# An antibody Fv against a SoFic-like C-terminal domain

The surface covered by this antibody was mostly helical: a run of charged and polar side chains beside a more hydrophobic patch. It belonged to a bacterial protein containing an adenylyltransferase SoFic-like C-terminal domain. Every structure and outcome described here came from prediction rather than experiment.

Target sequence: MLEGISQTAQQTIDLIGQIRELMQHTKHRMRDECPKIYRQELLNNLFNHPYTKIEFVMEDLAVSRITATKYLDELASIGLLDKTKVGRSNFYINTPLMALFLERA

Starting Fv: VH: EVKLQQSGAELVKPGASVKLSCTASGFTFRNSSIHWVKQRPGQGLEWIGRINPVSRTAKYDPKFQGKATITVDMYSNIAYLRLTSLTSEDTAVYYCGRTGIYYPLDLWGAGTTVTVSS VL: DIELTQSPSSVPVTLGESVSISCRSSTSLFDGDGNGSMYWFLQRPGQSPQLLIYYASNRFSGVSDRFSGSGSGTDFTLRISRVEAGDFGVYYCLQHFEGLYTFGSGTKLEIK

Computed backbone of the complex, before any changes:
Amino acid sequence: MLEGISQTAQQTIDLIGQIRELMQHTKHRMRDECPKIYRQELLNNLFNHPYTKIEFVMEDLAVSRITATKYLDELASIGLLDKTKVGRSNFYINTPLMALFLERA
Amino acid sequence: EVKLQQSGAELVKPGASVKLSCTASGFTFRNSSIHWVKQRPGQGLEWIGRINPVSRTAKYDPKFQGKATITVDMYSNIAYLRLTSLTSEDTAVYYCGRTGIYYPLDLWGAGTTVTVSS
Amino acid sequence: DIELTQSPSSVPVTLGESVSISCRSSTSLFDGDGNGSMYWFLQRPGQSPQLLIYYASNRFSGVSDRFSGSGSGTDFTLRISRVEAGDFGVYYCLQHFEGLYTFGSGTKLEIK
Repeated sequence: MLEGISQTAQQTIDLIGQIRELMQHTKHRMRDECPKIYRQELLNNLFNHPYTKIEFVMEDLAVSRITATKYLDELASIGLLDKTKVGRSNFYINTPLMALFLERA
Repeated sequence: EVKLQQSGAELVKPGASVKLSCTASGFTFRNSSIHWVKQRPGQGLEWIGRINPVSRTAKYDPKFQGKATITVDMYSNIAYLRLTSLTSEDTAVYYCGRTGIYYPLDLWGAGTTVTVSS
Repeated sequence: DIELTQSPSSVPVTLGESVSISCRSSTSLFDGDGNGSMYWFLQRPGQSPQLLIYYASNRFSGVSDRFSGSGSGTDFTLRISRVEAGDFGVYYCLQHFEGLYTFGSGTKLEIK
């Protein structure tokens, strides 16, 4: 009823706030540990979904496959993404973001 | 339980070297940067440096270049601080701290006391 | 290279009062990106540092809402409202720029 609707709205507001804080922290880590690849568009790409892939970065940043692979592999090398293989494709998981969504499920 | 366990107190002679350890429990260093901080008796905190365990890239405050070496064994989840050519000015408590995937500098060890005495 | 000027060096406070602690960065031409990289720590006697505030204004999990951080550019403030006995200790600011981290000199909070 009204109580259930209010609780759901509060949970959504909390999630949005947690995502903003995580995004802020991810930005700071990228600028600290891999400043040469930091771009706002790359940070945004990492947060469009709880995962990303080379093709998403190529499209969003308008870069070559080689460049997109370098960016994502460097982010994995500092622990910001977990590289995993699903079938023949490499996926790069934003693990803390994924965890936020799974807590809500 | 998530914690950083630091090695025990050290009593060492001037000119010697010492290697301090900081062990992750309940998490792995893979997703973290490990910081080392010095605090002399009655003094404030001084940042020594940090290391990323996967890239093994370390960064140091210039005043600790040549004094301190930070290393990590990612498989055992142990970070190390090696101090060389010890003098009385190296007598201090040394803390390790973590920046993880969620929060910066949110987890700290209890510190290791190093006493440099003849 | 960043110098942090932390003031006051100590402040006696009556329980229940509010206090503000200041941290000023010496950053020059490139300070614009440093204002979000400010942290506040409390070190109680005999303990390791504990995180209170990160990125200037974010309160760490479990930290009382009596603590708030603010500021931008070169000037940053930690405010503690309704000071309690557990707030006793030394407060440090920390800032980083281009991978180097610098602590302020500390502010000792003393109960009157």

Numbering runs sequentially along each chain. Binder residues are marked heavy or light, and all others belong to the target. Each mutant was compared with the parent sequence, the best design up to that point.

## The loops around Asp32 and His28

The first mutant carried light G99S, in CDR-L3, where glycine had grazed target Asp32. Were the binder to take on this mutation, predicted binding would be about the same, so the parent sequence stayed. Serine hydrogen-bonded to the Asp32 backbone, which apparently added little.

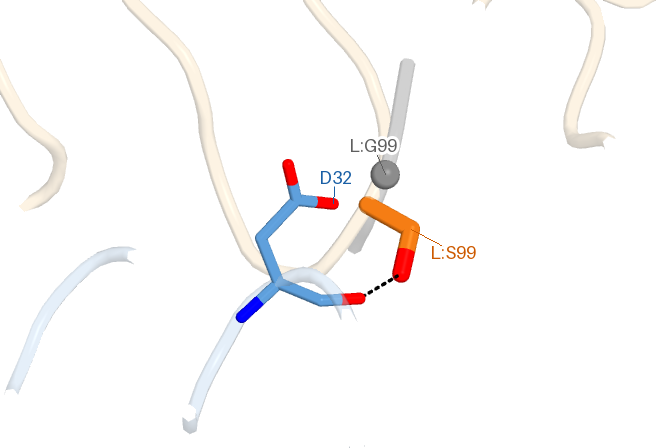
Light G99S beside Asp32, with the old side chain gray, the new one orange and the target blue. Only one of the repeated predictions is pictured each time, with dashes for its possible hydrogen bonds; only those that persist from model to model count as bonds in the text.

Light Y55T was paired with light H96L. The tyrosine had lain against Gln24, His25 and His28, hydrogen-bonding to His25, and the histidine had rested on Asp32. This binder was a far weaker predicted hit. No reliable pose emerged, so the cause was uncertain, although threonine could hardly span what the ring had covered.

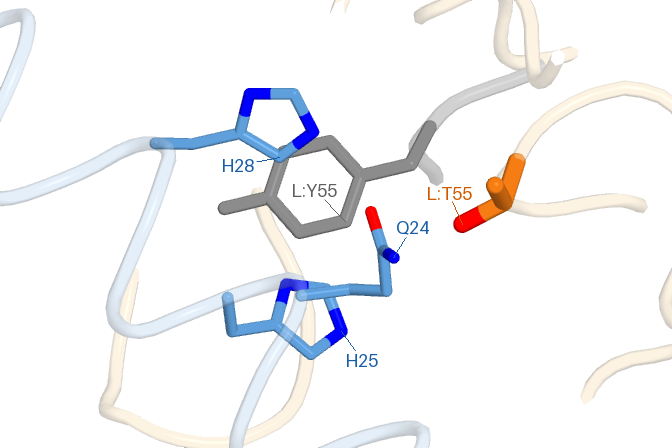
Light Y55T with Gln24, His25 and His28.

Heavy S33G and heavy S55V replaced serines that had, respectively, hydrogen-bonded to Glu33 and brushed Ser77. After these mutations, the model showed a large loss in affinity. It could not place the binder with confidence, but removing the hydroxyl that served Glu33 was one plausible cost.

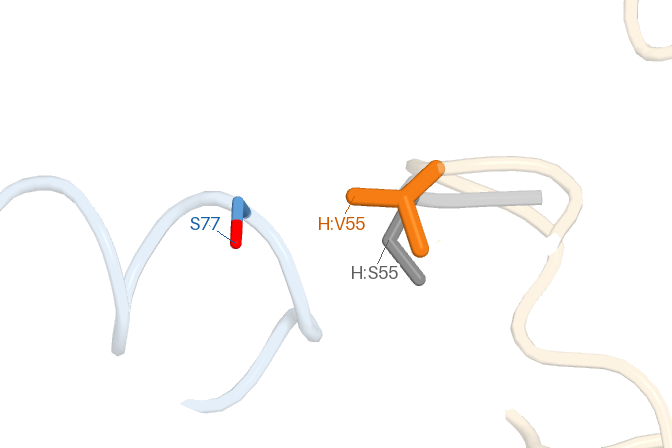
Heavy S55V near Ser77, with the mutant laid onto the parent's pose.

Light G34D and light G99R replaced a CDR-L1 glycine without steady contacts and the glycine beside Asp32. The pair improved predicted affinity and gave the new parent sequence. Light Asp34 formed a salt bridge with Lys27 and hydrogen bonds to Gln24 and His28. Light Arg99 bonded to the Asp32 backbone, as serine had, but also lay against Asp32 and Pro35. Either residue could have supplied the gain.

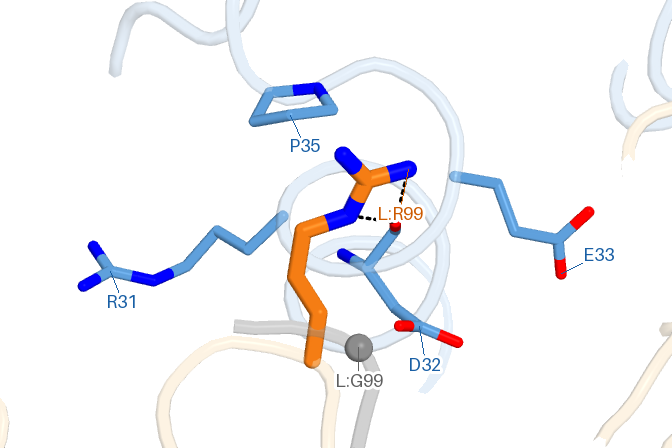
Light G99R with Arg31, Asp32, Glu33 and Pro35.

## The helix face from Glu21 to Asp32

Heavy G100Y, in CDR-H3, came with light H96R. The glycine backbone had hydrogen-bonded to His25 and Arg29, and the histidine to Asp32. Adopting both would, by prediction, cost much of the binding. The Arg29 bond vanished, and light Arg96 touched Asp32 without bonding to it, despite their opposite charges. This mutant alone could not separate the two effects.

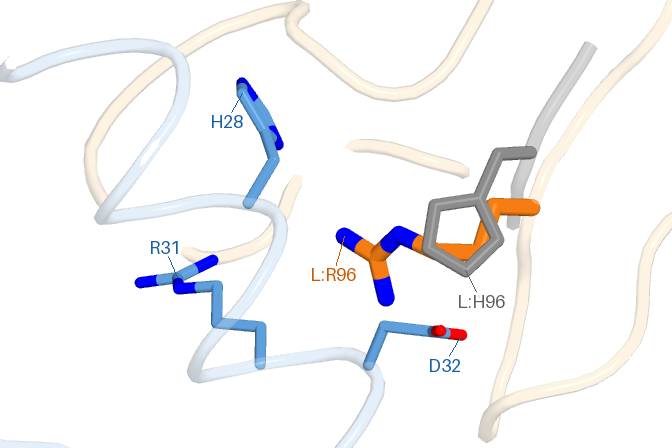
Light H96R with His28, Arg31 and Asp32.

Light Y54V altered a framework tyrosine that had hydrogen-bonded to Glu21. The resulting binder was computed to be a far weaker hit. Valine made no steady contact, and light Asp34 lost its bond to His28, suggesting that the long tyrosine both reached Glu21 and helped seat the light chain.

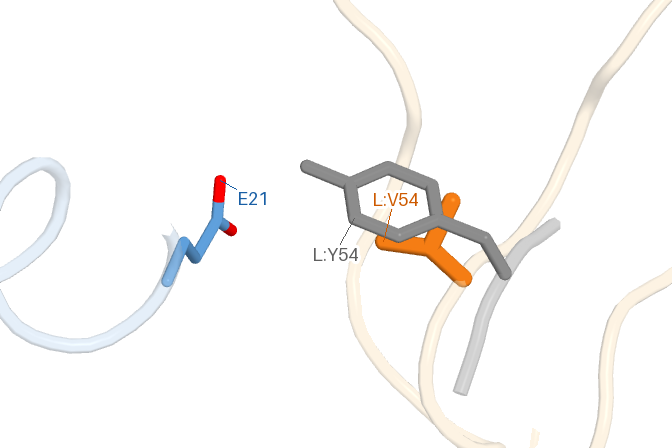
Light Y54V with Glu21.

Light G36L and light Y55Q changed a glycine skirting His28 and the tyrosine spanning Gln24, His25 and His28. After the exchange, modelled affinity fell sharply. Leucine still only skirted His28, while glutamine bonded to the Glu21 backbone instead, and two neighboring bonds to His28 disappeared. A flexible amide was probably a poor substitute for a flat ring.

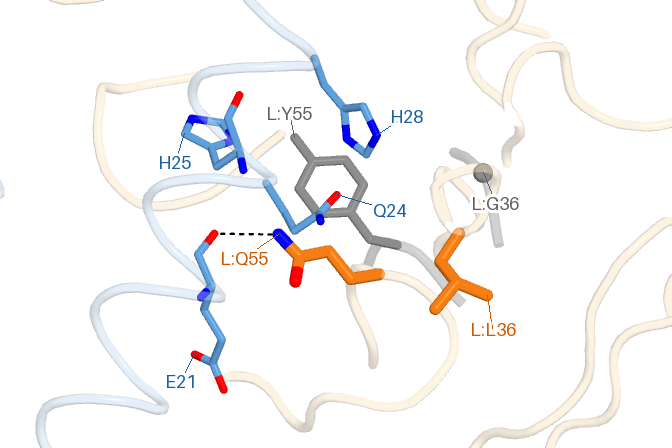
Light Y55Q and G36L with Glu21, Gln24, His25 and His28.

Heavy S55A was combined with light D34S. The serine had lightly touched Ser77 and Ile78, and the aspartate had engaged Gln24, Lys27 and His28. Together the mutations weakened predicted affinity. Alanine kept the faint contacts, whereas light Ser34 held none steadily, which pointed to the missing carboxylate as the likelier cause.

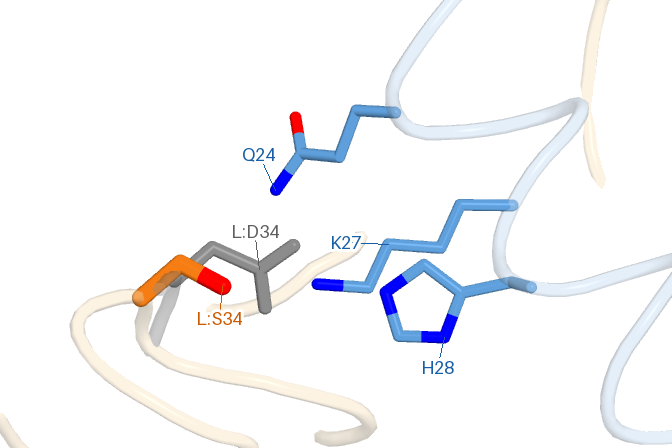
Light D34S with Gln24, Lys27 and His28.

## The heavy chain over Glu33, Ile78 and Pro96

Heavy N52E and heavy Y102L replaced an asparagine bonded to Glu33 and the Ile78 backbone, and a tyrosine resting on Pro96. Were the binder to accept both, a large loss of binding would be expected. No dependable pose was found, leaving repulsion between the new glutamate and Glu33 as a conjecture.

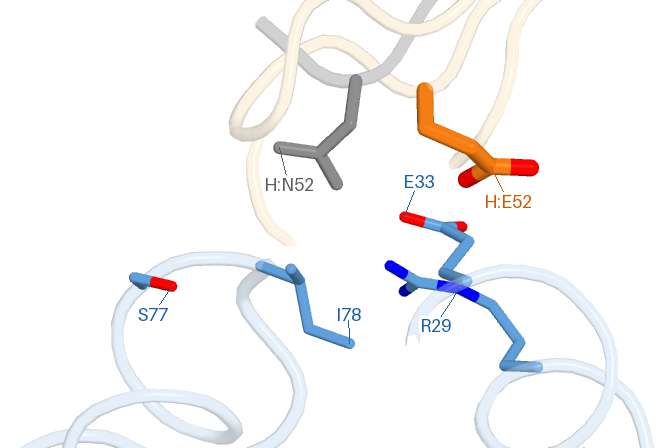
Heavy N52E with Arg29, Glu33, Ser77 and Ile78.

Heavy R50D and heavy N52R changed that same CDR-H2 asparagine and an arginine that had formed a salt bridge with Asp32. This binder was a much weaker hit in the model. Heavy Arg52 paired with Glu33 but gave up Ile78, heavy Asp50 made no steady contact, and heavy Ser33 lost Glu33. One new salt bridge apparently could not replace this network.

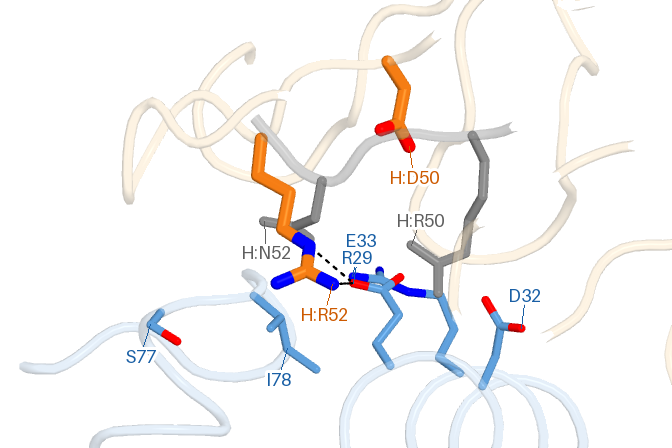
Heavy N52R and R50D with Arg29, Asp32, Glu33, Ser77 and Ile78.

Heavy G100Y was then tried alone, at the glycine whose backbone bonded to His25 and Arg29. Afterward, predicted affinity was on a par with the parent sequence, which was retained. Only the His25 bond survived. This tolerance implicated light H96R, alone or in combination, in the earlier double mutant's loss.

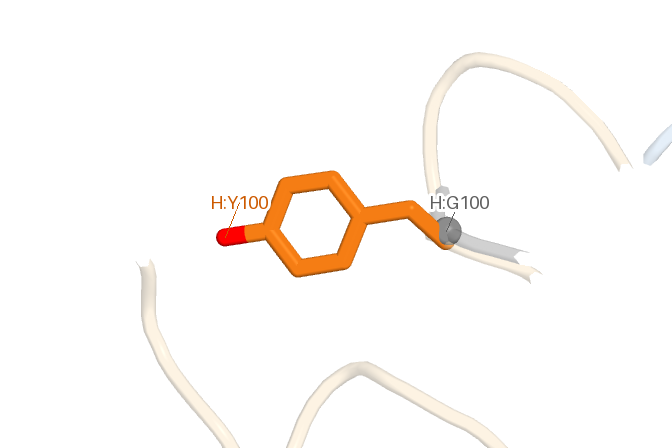
Heavy G100Y, with no target residue near enough to draw.

Heavy I101L changed a CDR-H3 isoleucine that had leaned on Pro96. The mutation improved computed affinity and was carried forward. Leucine touched both Pro96 and Leu80, so branching farther from the backbone seemed to suit this hydrophobic patch, even though light Asp34 lost its bond to Gln24.

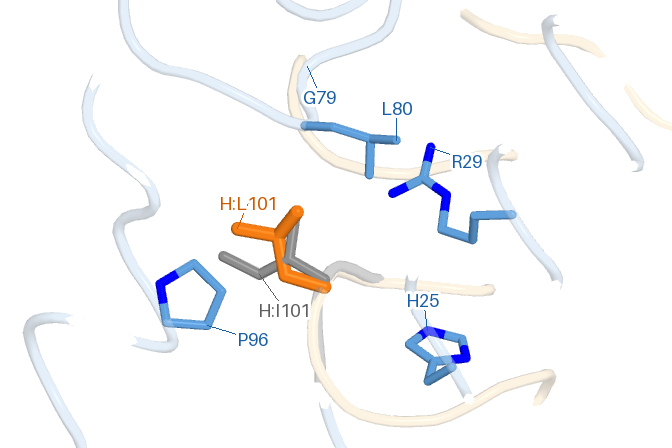
Heavy I101L with His25, Arg29, Gly79, Leu80 and Pro96.

Heavy P53T and heavy T57N altered two CDR-H2 residues with no steady target contact. Taking on both would improve binding, the model predicted, and this mutant became the parent sequence. Neither new residue contacted the target steadily, but heavy Val54 now rested on Ile78, and heavy Ser55 made a backbone-to-backbone hydrogen bond with Ser77. The effect was probably indirect, through loop shape.

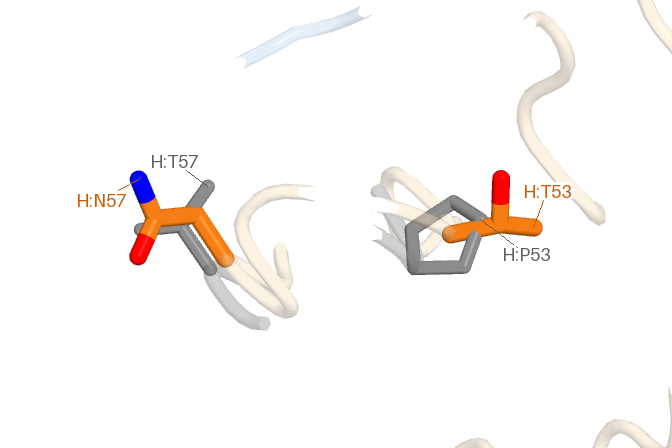
Heavy P53T and T57N, with no target residue near enough to draw.

## Charged contacts at Asp32 and Lys27

Heavy R30H and heavy R50L replaced one arginine grazing Gly79 and another paired with Asp32. The binder was a weaker predicted hit. Neither replacement held a steady contact. Heavy Lys59 took up a salt bridge with Asp32 but apparently could not compensate, and heavy Ser33 again lost Glu33.

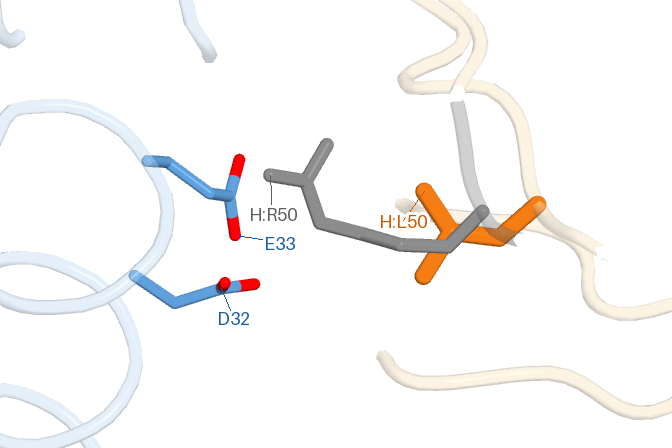
Heavy R50L with Asp32 and Glu33.

Heavy R50P and light Y54L replaced the partners of Asp32 and Glu21, respectively. After these changes, the binder showed a loss in modelled affinity. Proline made no steady contact, and leucine touched Glu21 without hydrogen-bonding. Two acidic residues had each lost a polar partner, a likely reason for the decline.

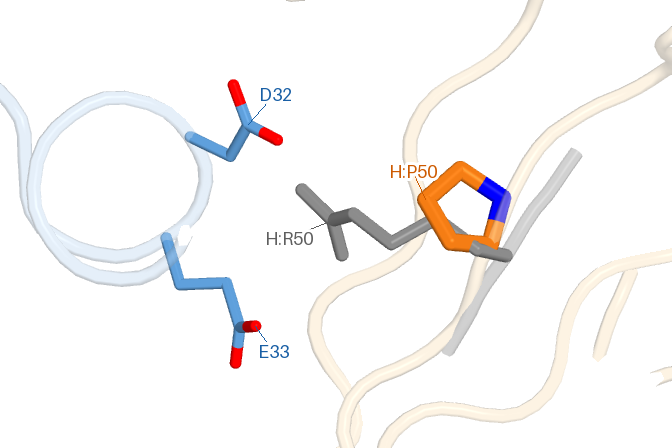
Heavy R50P with Asp32 and Glu33.

Light Y55L and light R99Y changed the tyrosine on Gln24, His25 and His28 and the arginine on Asp32 and Pro35. The pair weakened predicted affinity. Leucine retained only Gln24, and the new tyrosine hardly reached Asp32, so reduced coverage at either site could have been responsible.

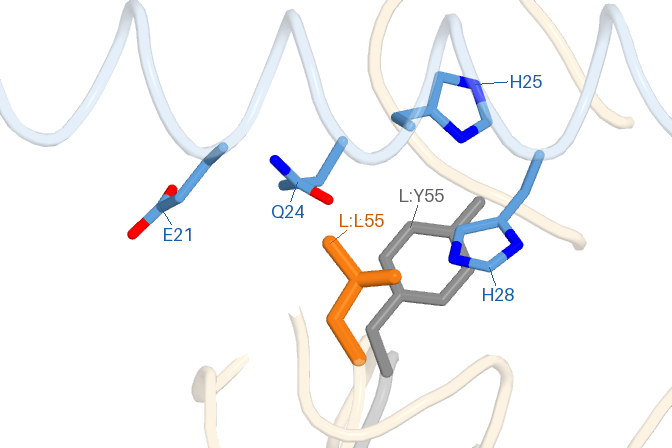
Light Y55L with Glu21, Gln24, His25 and His28.

Light D31E and light R99N replaced an aspartate paired with Lys27 and the same CDR-L3 arginine. Were both adopted, a loss of binding would be expected. Glutamate gave up Lys27 and merely brushed Arg31, while asparagine only grazed Asp32. Side-chain length seemed to matter even where charge was preserved.

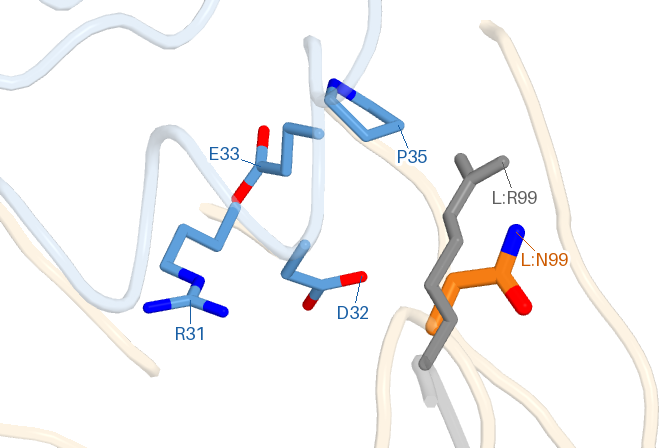
Light R99N with Arg31, Asp32, Glu33 and Pro35.

## The interface as a whole

The best design carried light G34D and G99R with heavy I101L, P53T and T57N. It was predicted to bind far better than the starting Fv, with a confidently modelled interface.

Final Fv: VH: EVKLQQSGAELVKPGASVKLSCTASGFTFRNSSIHWVKQRPGQGLEWIGRINTVSRNAKYDPKFQGKATITVDMYSNIAYLRLTSLTSEDTAVYYCGRTGLYYPLDLWGAGTTVTVSS VL: DIELTQSPSSVPVTLGESVSISCRSSTSLFDGDDNGSMYWFLQRPGQSPQLLIYYASNRFSGVSDRFSGSGSGTDFTLRISRVEAGDFGVYYCLQHFERLYTFGSGTKLEIK

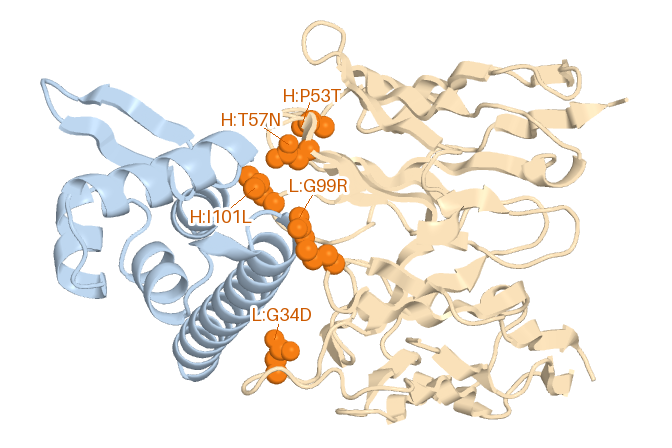
The final complex, with the target pale blue, the binder pale orange and the changed side chains as orange spheres.

On the light chain, the predictions favored tyrosines at 54 and 55, bonding to Glu21 and covering Gln24, His25 and His28, with aspartates at 31 and 34 facing Lys27. Around Asp32 they favored heavy Arg50, light His96 and a long arginine at light 99, and at Glu33 the small hydrogen-bond donors heavy Ser33 and Asn52. The hydrophobic patch suited heavy Leu101 on Leu80 and Pro96, with heavy Val54 on Ile78, possibly positioned by heavy Thr53 and Asn57.

Much of this evidence came from paired mutations, so individual contributions remained uncertain. The predictions nevertheless argued against shrinking either light-chain tyrosine, removing the positive charge at heavy 50, or placing long charged residues at heavy 52 or light 96.